# Notebook: redesigning an antibody Fv against a bacterial thioredoxin-like protein

The target was a thioredoxin-like fold domain-containing protein from Bacteria, and the binder was an antibody Fv with a heavy and a light chain. Every structure and every binding outcome here was computed; nothing was measured in a laboratory.

Target sequence: MIKVTLIRPDGCGHCKAVKNTLEDMKAEYPDIVVEEVDMVTKEGQEMVQKYGIMSSPGILINDEFFSMGGATKDQLKEKFDSLK

Starting design: VH: EVQLVESGGGLVQPGGSLRLSCAASGFTFNGPFMHWVRQAPGKGLEWVASISLQNGRTSYADSVKGRFTISADTSKNTAYLQMNSLRAEDTAVYYCARPDGKRPFIFGLAYWGQGTLVTVSS VL: DIQMTQSPSSLSASVGDRVTITCRASQSIGYSLAWYQQKPGKAPKLLIYSADKLQSGVPSRFSGSRSGTDFTLTISSLQPEDFATYYCQQNYGGQWTFGQGTKVEIK

Folding the sequences together gives this model.
């Protein structure tokens, strides 16, 4: 299972782009599960602090910090291949 | 009471180095982020660098990347900005700033120090 | 980088006037925008965060709004202490950027 967590504010355009990319990638990586955490909630604020998130979105893969501010398909593919 | 006090500003030659400090009180240092923002004389605000006090993750403006290093010493409740290879365009008042409590960056920078002036001149 | 284009660069107004200042982001930033007030020789003061949320201790005559990539700071009835320079700031991307500022002066 590849769990992708998006820590984001409402109205996050980069988050929409990452979600669209992840959806397109499900054909090759069918076990992707995406969850979203709103930065303004208590849970979101704690995650931002824990992982040092300083741009939108924060991206975790299997509960580990992956990137912030977005991710390209190539970056995600490289990471997912390392988990196979 | 939350307080931020910058120090370490002064006059320095081009190509020189300077280390700024930002002493914080009224916070536990293991929670909040710290940021440096500068303002050239008669100009607007420019973000410089950020650090997570909890895990040490850093971020830099492209204009200073490779020349400036942000760091922190949690035992002294102090953040630092090491500035190397200084240029005339780095002349500015340097502020440290942070969000309110544990709030994410999207809540803006609620606390600011008084600023410290850095002048880079021959 | 995300550019913030602020307008006007300056304005003159009288006490009691309604004042509006705008910022345009060069791309979508959602609600990830703050407004700051700065008086000469002083540090900036946070007024508005998340585009339209009033910071604690800020008078209710200040408000923020968003329409797409256009953001507005409004002062409903200008007071003597509101003569200052105002900056917007996006905190969405990896390179945080400020608008160039709007100076509000006494007419």
């Amino acid at each position: 299972m590849i769990k992708v967590t998006l820590i984001r504010p409402d109205g996050c355009g980069h988050c929409k782009a990452v979600k669209n990319t992840l959806e397109d990638m499900k054909a090759e990586y069918p076990d992707i599960v995406v969850e979203e955490v709103d930065m303004v909630t208590k849970e979101g604020q704690e995650m931002v602090q824990k992982y040092g998130i300083m741009s939108s979105p924060g991206i975790l893969i299997n509960d580990e910090f992956f990137s912030m501010g977005g991710a390209t398909k190539d970056q995600l593919k490289e990471k997912f291949d390392s988990l196979k | 009471e939350v307080q931020l006090v910058e120090s370490g500003g002064g006059l320095v030659q081009p190509g020189g180095s300077l280390r700024l400090s930002c002493a914080a009180s009224g916070f536990t240092f293991n929670g909040p982020f710290m940021h440096w923002v500068r303002q050239a004389p008669g100009k607007g605000l420019e973000w410089v660098a950020s650090i997570s006090l909890q895990n040490g993750r850093t971020s830099y403006a492209d204009s200073v990347k490779g020349r400036f290093t942000i760091s922190a010493d949690t035992s002294k409740n102090t953040a630092y900005l090491q500035m190397n290879s200084l240029r005339a365009e780095d002349t500015a008042v340097y502020y440290c700033a942070r969000p309110d409590g544990k709030r994410p960056f999207i809540f803006g920078l609620a606390y600011w120090g008084q600023g410290t002036l850095v002048t880079v001149s021959s | 980088d995300i550019q913030m284009t602020q307008s006007p660069s300056s304005l003159s107004a009288s006490v009691g006037d309604r004042v509006t200042i705008t910022c345009r982001a060069s791309q979508s930033i959602g609600y990830s925008l703050a407004w700051y007030q700065q008086k000469p020789g002083k540090a900036p003061k946070l007024l508005i965060y998340s585009a339209d949320k009033l910071q604690s201790g800020v008078p209710s005559r200040f408000s923020g709004s968003r329409s797409g990539t256009d953001f507005t700071l409004t002062i409903s009835s200008l007071q003597p202490e509101d003569f200052a320079t105002y900056y917007c700031q996006q905190n969405y991307g990896g390179q945080w950027t400020f608008g160039q500022g709007t100076k509000v002066e006494i007419k």

Residues are numbered sequentially along each chain, not by an antibody scheme.

In the starting model, heavy Phe33 lay against target Val48, Gln49, Gly52 and Met54. Heavy Arg57 reached the backbone of target Tyr51 and rested on Met54, Phe65 and Met68. The third heavy loop placed Phe105, Ile106 and Phe107 along target Met39, Val40, Ile53, Met54 and Ser55. On the light side, Tyr92 sat among target Cys12, His14 and Ser56. Each round below tested swaps on the parent, the best design so far.

## Round 1: heavy Ser50 and Phe105

It was aspartate in place of heavy Ser50, with methionine in place of heavy Phe105, that was evaluated, and the resulting binder was predicted to be far looser than the parent. Ser50, in CDR-H2, had only grazed target Met54. Phe105, in CDR-H3, had lain against target Met39, Ile53, Met54 and Ser55. Neither new side chain could be placed reliably. Losing the broad aromatic ring may have hurt, but the added negative charge came with it, so the blame stayed shared. The parent was kept.

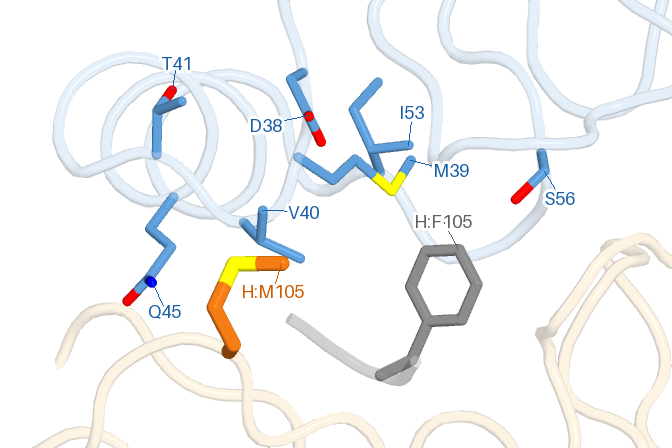
Methionine in place of heavy Phe105, laid onto the earlier design's pose, with the old side chain gray, the new one orange and target residues including Met39, Ile53 and Ser56 blue. Here and below, any dashes link polar atoms that lie close in one sampled model; the text counts only contacts that most of the models share.

## Round 2: light Gly93 and Gly94

Binding to the target was assessed for leucine in place of light Gly93 and threonine in place of light Gly94; the variant was predicted to bind more strongly than the parent. Both glycines, in CDR-L3, had only brushed the target near Ser55. Leu93 now lay against His14 and Gly69. Thr94 rested on Met54 and hydrogen-bonded to Ser55 through both its backbone and its side chain. Light Tyr92 lost its hydrogen bond to the His14 side chain. The likely gain was side-chain contact where glycine had none to offer, though the two swaps were not separated. Both were carried forward into the new parent.

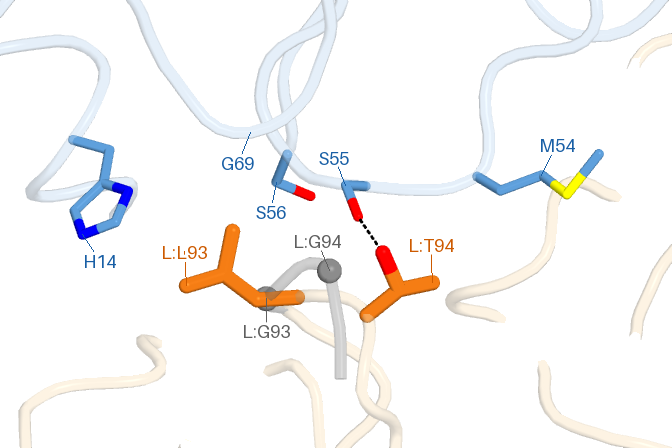
Leucine in place of light Gly93 and threonine in place of light Gly94, near target His14, Met54, Ser55 and Gly69.

## Round 3: heavy Gly101

As for leucine in place of heavy Gly101, the binder ended up binding worse, by prediction. Gly101, in CDR-H3, had made no steady contact with the target, and Leu101 did little more than graze Gln49. Meanwhile, neighboring heavy Lys102 lost its contact with that same glutamine. The bulkier side chain may have disturbed the loop without earning a useful contact of its own. The parent was kept.

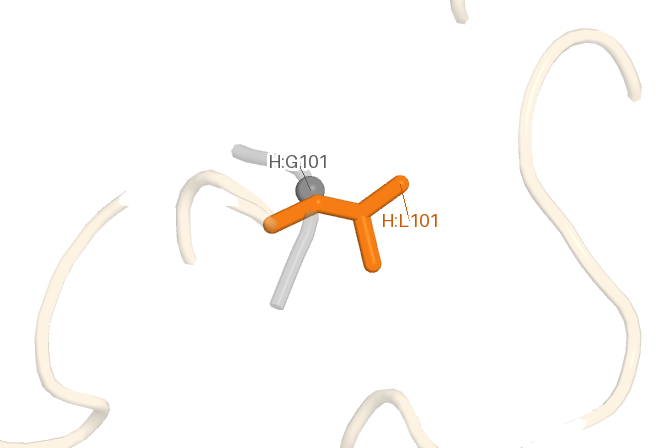
Leucine in place of heavy Gly101, with no target residue close enough to be drawn.

## Round 4: heavy Ser52 and Arg57, light Ser32 and Tyr92

Computed for isoleucine in place of heavy Ser52, tyrosine in place of heavy Arg57, tyrosine in place of light Ser32 and glycine in place of light Tyr92: much weaker binding to the target. Ser52 and light Ser32 had been marginal, the first near target Gln49, Gly52 and Met54, the second near Pro9. The other two had been well anchored: Arg57 on the Tyr51 backbone and nearby nonpolar side chains, Tyr92 around Cys12, His14 and Ser56. None of the replacements settled into a trustworthy position. Giving up two anchors together may explain the large drop, but four simultaneous swaps could not assign it. The parent was kept.

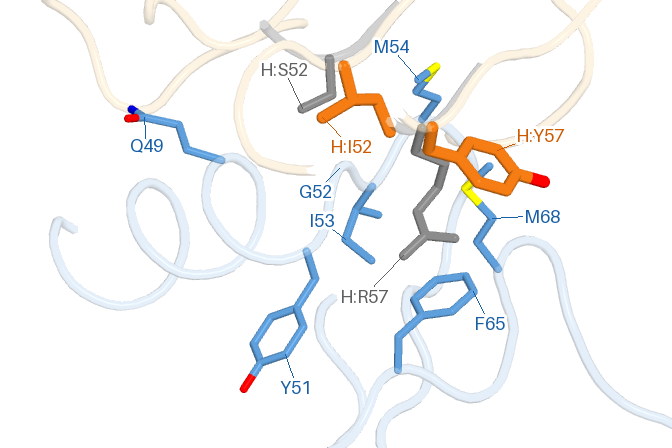
Tyrosine in place of heavy Arg57 and isoleucine in place of heavy Ser52, laid onto the earlier design's pose near target Tyr51, Gly52, Met54 and Phe65.

## Round 5: light Ser32

Annotation // methionine in place of light Ser32 // probably a neutral change. Ser32, in CDR-L1, had just reached target Pro9; Met32 lay fully against it. Nearby, light Ser28 gained a hydrogen bond to the Gly11 backbone, and light Tyr31 settled on Pro9 and Asp10. On the heavy side, Lys102 let go of Gln49, and Phe105 lost Met39 and Ser55. Gains on one chain may have been offset by losses on the other. The parent was kept.

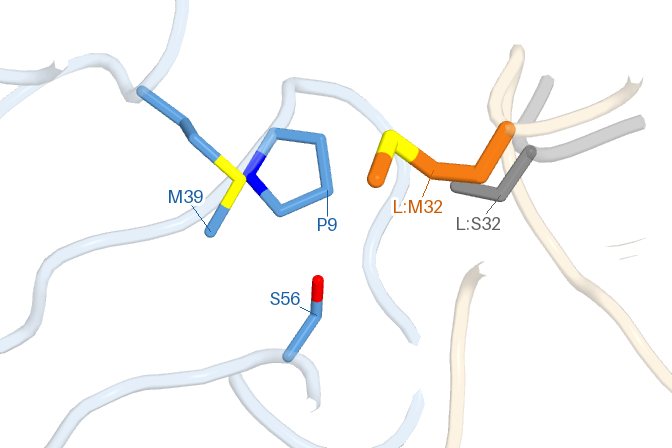
Methionine in place of light Ser32, near target Pro9, Met39 and Ser56.

## Round 6: heavy Thr58 and light Leu93

So here's the deal with valine in place of heavy Thr58 and asparagine in place of light Leu93: the variant was predicted to bind the target far worse. Position 58, in CDR-H2, grazed Met54 before and after. At light 93, leucine's contacts with His14 and Gly69 gave way to a backbone hydrogen bond to Ser55. Heavy Phe107 also gained contact with Gln45. Asparagine is more polar than leucine and may have been a poorer match for that spot, but the paired swap left this unproven. The parent was kept.

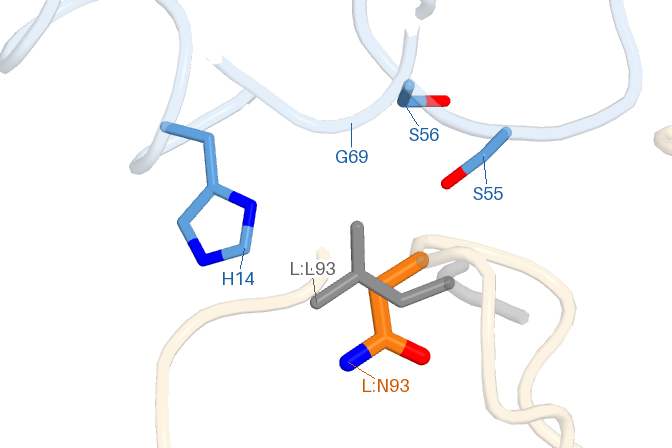
Asparagine in place of light Leu93, near target His14, Ser55, Ser56 and Gly69.

## Round 7: heavy Arg57

It was tyrosine in place of heavy Arg57, on its own, that was evaluated, and the resulting binder was predicted to be far looser than the parent. Arg57 had hydrogen-bonded through its side chain to the Tyr51 backbone while lying along target Gly52, Met54, Phe65 and Met68. Tyr57 had no reliable placement. Tyrosine lacks arginine's positive charge and long, flexible chain, and probably could not fill both roles. This swap had also appeared in Round 4; here it was costly by itself. The parent was kept.

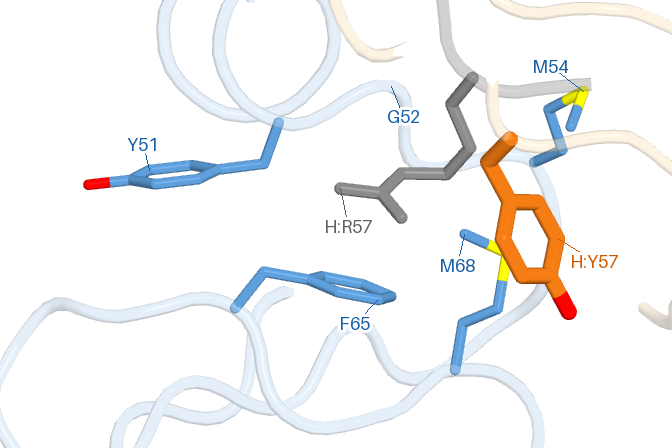
Tyrosine in place of heavy Arg57, near target Tyr51, Gly52, Met54, Phe65 and Met68.

## Round 8: heavy Asn55 and Ile106

Binding to the target was assessed for aspartate in place of heavy Asn55 and leucine in place of heavy Ile106; the variant was predicted to bind much less strongly than the parent. The Asn55 side chain, in CDR-H2, had hydrogen-bonded to the backbone of Lys50 and Tyr51, and Ile106, in CDR-H3, had rested on Met39. Neither replacement could be positioned with confidence. Trading a neutral amide for a negative charge may have upset the backbone contacts, but the leucine swap could have contributed. The parent was kept.

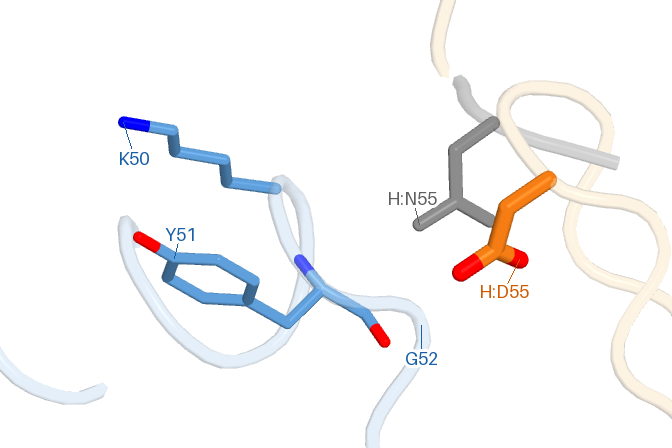
Aspartate in place of heavy Asn55, near target Lys50, Tyr51 and Gly52.

## Round 9: heavy Gln54, Asn55, Ser59 and Pro104

As for arginine in place of heavy Gln54, threonine in place of Asn55, valine in place of Ser59 and glycine in place of Pro104, the binder ended up binding better, by prediction. Arg54 lay along Lys50, where glutamine had been marginal. Thr55 gave up asparagine's backbone hydrogen bonds but rested on Tyr51. Val59 settled against Met54, and Gly104 exchanged proline's contacts with Gln45 and Val48 for a backbone hydrogen bond to Gln45. Arg57 also reached the Gly52 backbone, Ile106 touched Val40, and Phe107 touched Gln45. Valine's nonpolar surface plausibly suited Met54, but no single swap could claim the gain. All four were carried forward into the new parent.

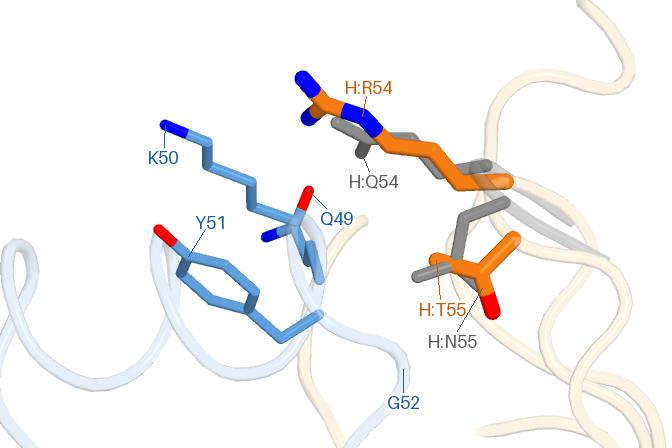
Threonine in place of heavy Asn55 and arginine in place of heavy Gln54, near target Gln49, Lys50, Tyr51 and Gly52.

## Round 10: heavy Ser52

Computed for glutamine in place of heavy Ser52: weaker binding to the target. Ser52 had only skimmed target Gln49, Gly52 and Met54. Gln52 hydrogen-bonded to both the backbone and side chain of Gln49 and lay on Gly52. Elsewhere, heavy Phe33 gained Ile53, heavy Arg103 and light Thr94 gained hydrogen bonds to Gln49 and Ser55, heavy Pro32 lost Gln49, and light Tyr92 lost a backbone hydrogen bond to Ser56. On balance the contacts grew, so they did not explain the result. The parent was kept.

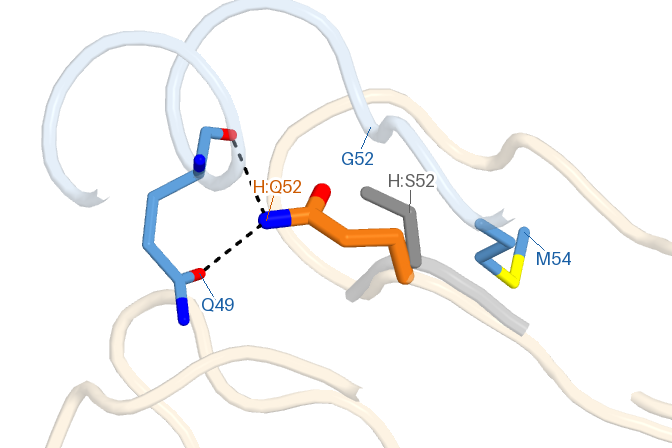
Glutamine in place of heavy Ser52, near target Gln49, Gly52 and Met54.

## Round 11: heavy Thr55, Arg57 and Phe105, light Gly30

Annotation // valine in place of heavy Thr55, isoleucine in place of heavy Arg57, tyrosine in place of heavy Phe105 and alanine in place of light Gly30 // probably a much worse binder. Tyr105 kept all of phenylalanine's contacts and added side-chain hydrogen bonds to Ser55 and Ser56. Ala30 rested on Gly11. Against that, Val55 only skimmed the target, Ile57 kept Met54 alone, and Ile106 lost Val40. Isoleucine's side chain cannot hydrogen-bond, which may have mattered at 57, though the swaps were not separated. The parent was kept.

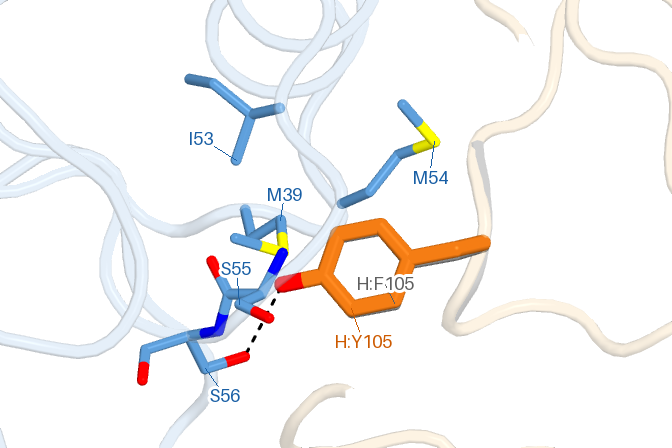
Tyrosine in place of heavy Phe105, near target Met39, Ile53, Met54, Ser55 and Ser56.

## Round 12: heavy Ser52 and Arg54

So here's the deal with valine in place of both heavy Ser52 and heavy Arg54: the variant was predicted to bind the target far worse. Val52 lay more firmly on Gly52 and Met54, but Val54 lost arginine's contact with Lys50. Thr55 also came away from Tyr51, Arg57 from Met68, and light Tyr92 lost a backbone hydrogen bond to Ser56. Valine is much shorter than arginine, which probably explains the lost reach at 54; the share owed to each swap stayed unknown. The parent was kept.

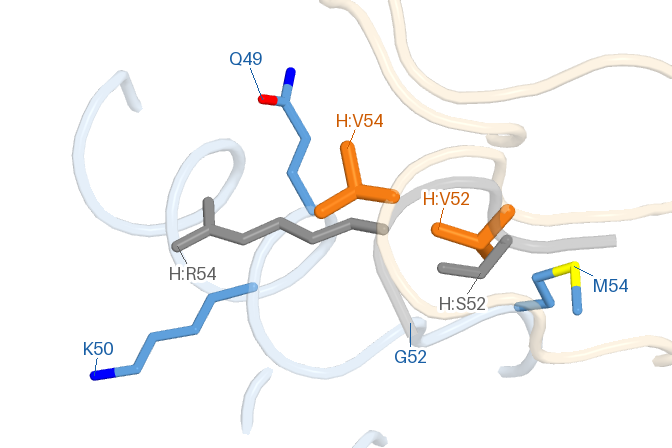
Valine in place of heavy Ser52 and of heavy Arg54, near target Gln49, Lys50, Gly52 and Met54.

## Round 13: light Tyr92

It was leucine in place of light Tyr92 that was evaluated, and the resulting binder was predicted to be tighter than the parent. Tyr92 had touched Cys12 and Ser56, with side-chain hydrogen bonds to the backbone of Gly13 and His14. Leu92 gave those up but lay against Pro9, Cys12, His14 and Ser56, keeping the backbone hydrogen bonds to Ser56. Light Gly30 also gained a backbone hydrogen bond with Gly11. A compact nonpolar side chain probably suited Pro9 and Cys12 better. Leu92 was carried forward into the new parent.

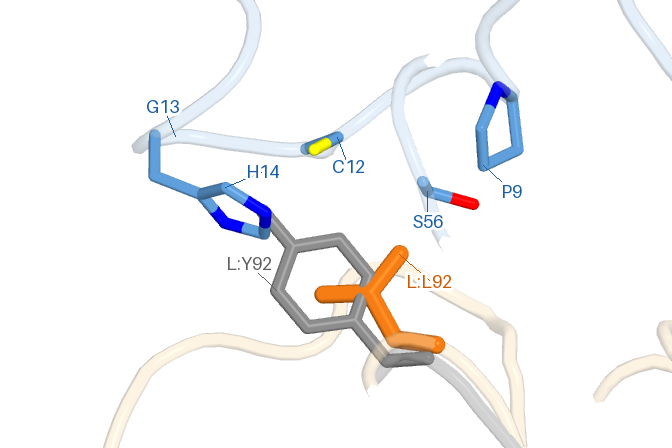
Leucine in place of light Tyr92, near target Pro9, Cys12, Gly13, His14 and Ser56.

## Round 14: heavy Val59 and light Thr94

Binding to the target was assessed for methionine in place of heavy Val59 and valine in place of light Thr94; the variant was predicted to bind about as strongly as the parent. Met59 kept Met54 and added Met68. Val94 lost threonine's side-chain hydrogen bond to Ser55 but kept the backbone one. The added nonpolar contact may have balanced the lost polar one. The parent was kept.

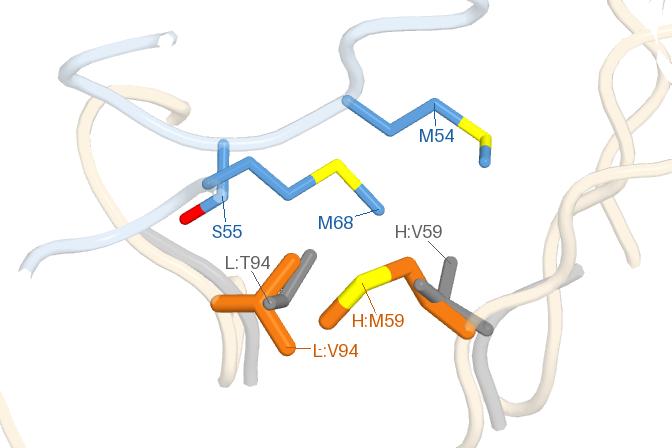
Valine in place of light Thr94 and methionine in place of heavy Val59, near target Met54, Ser55 and Met68.

## Round 15: heavy Phe33 and Arg54, light Tyr31 and Leu92

As for tyrosine in place of heavy Phe33, phenylalanine in place of heavy Arg54, tryptophan in place of light Tyr31 and phenylalanine in place of light Leu92, the binder ended up binding far worse, by prediction. Tyr33 gained side-chain hydrogen bonds to the backbone of Val48 and Ile53 but lost Gln49 and Gly52. Phe54 moved from Lys50 to Gln49. Trp31 still grazed Asp10, and Phe92 kept leucine's contacts. Light Gly30 lost its hydrogen bond with Gly11. These modest changes did not account for so large a drop. The parent was kept.

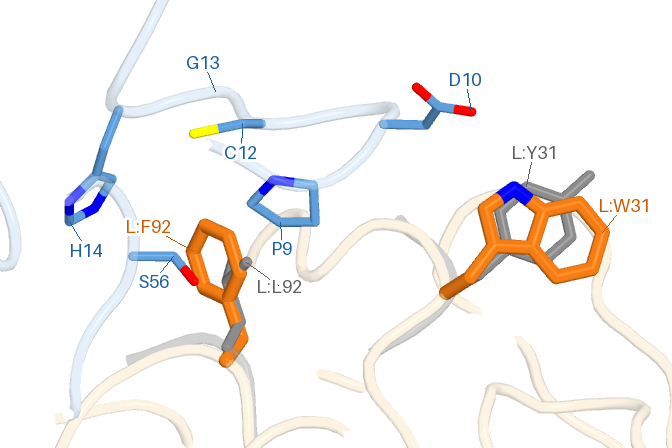
Phenylalanine in place of light Leu92 and tryptophan in place of light Tyr31, near target Pro9, Asp10, Cys12, His14 and Ser56.

## The final design

The best design was the parent left by Round 13, carrying heavy Arg54, Thr55, Val59 and Gly104 and light Leu92, Leu93 and Thr94. It was predicted to bind far better than the starting design, with a confidently modelled interface.

Final design: VH: EVQLVESGGGLVQPGGSLRLSCAASGFTFNGPFMHWVRQAPGKGLEWVASISLRTGRTVYADSVKGRFTISADTSKNTAYLQMNSLRAEDTAVYYCARPDGKRGFIFGLAYWGQGTLVTVSS VL: DIQMTQSPSSLSASVGDRVTITCRASQSIGYSLAWYQQKPGKAPKLLIYSADKLQSGVPSRFSGSRSGTDFTLTISSLQPEDFATYYCQQNLLTQWTFGQGTKVEIK

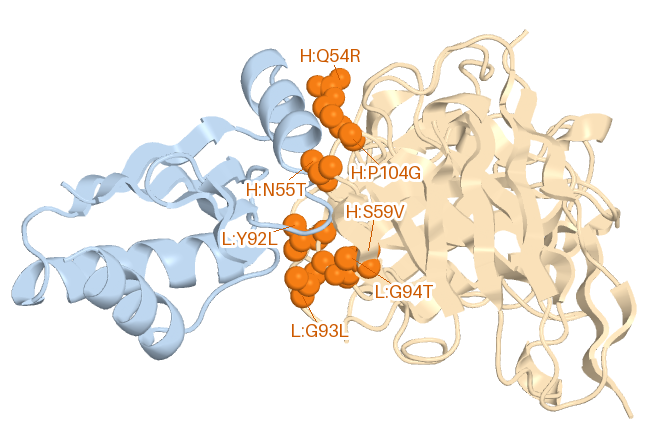
The whole final complex, with the target pale blue, the binder pale orange and the side chains that differ from the start shown as orange spheres.

## What this target wants from a binder

The predictions favored keeping arginine at heavy 57, where one side chain served both the Tyr51 backbone and the nonpolar patch of Met54, Phe65 and Met68. Tyrosine there was costly alone, and isoleucine appeared only in a losing group. Heavy 105 favored phenylalanine against Met39, Ile53 and Met54; methionine and tyrosine both lost, though always in company.

Light 92 favored leucine, the clearest single gain. Light 93 also favored leucine, beside His14 and Gly69, and light 94 accepted threonine, with valine perhaps tolerated. Heavy 59 suited a nonpolar side chain near Met54, either valine or methionine, on evidence from grouped swaps. Arginine at 54, threonine at 55 and glycine at 104 were favored only as part of a set.

The predictions warned against enlarging heavy Ser52, where glutamine lost alone and isoleucine and valine lost in groups, and against filling heavy Gly101 with leucine. Aspartate at heavy 50 or 55 appeared only in losing pairs, so caution is due there, not certainty. Extra contacts alone did not guarantee a better prediction.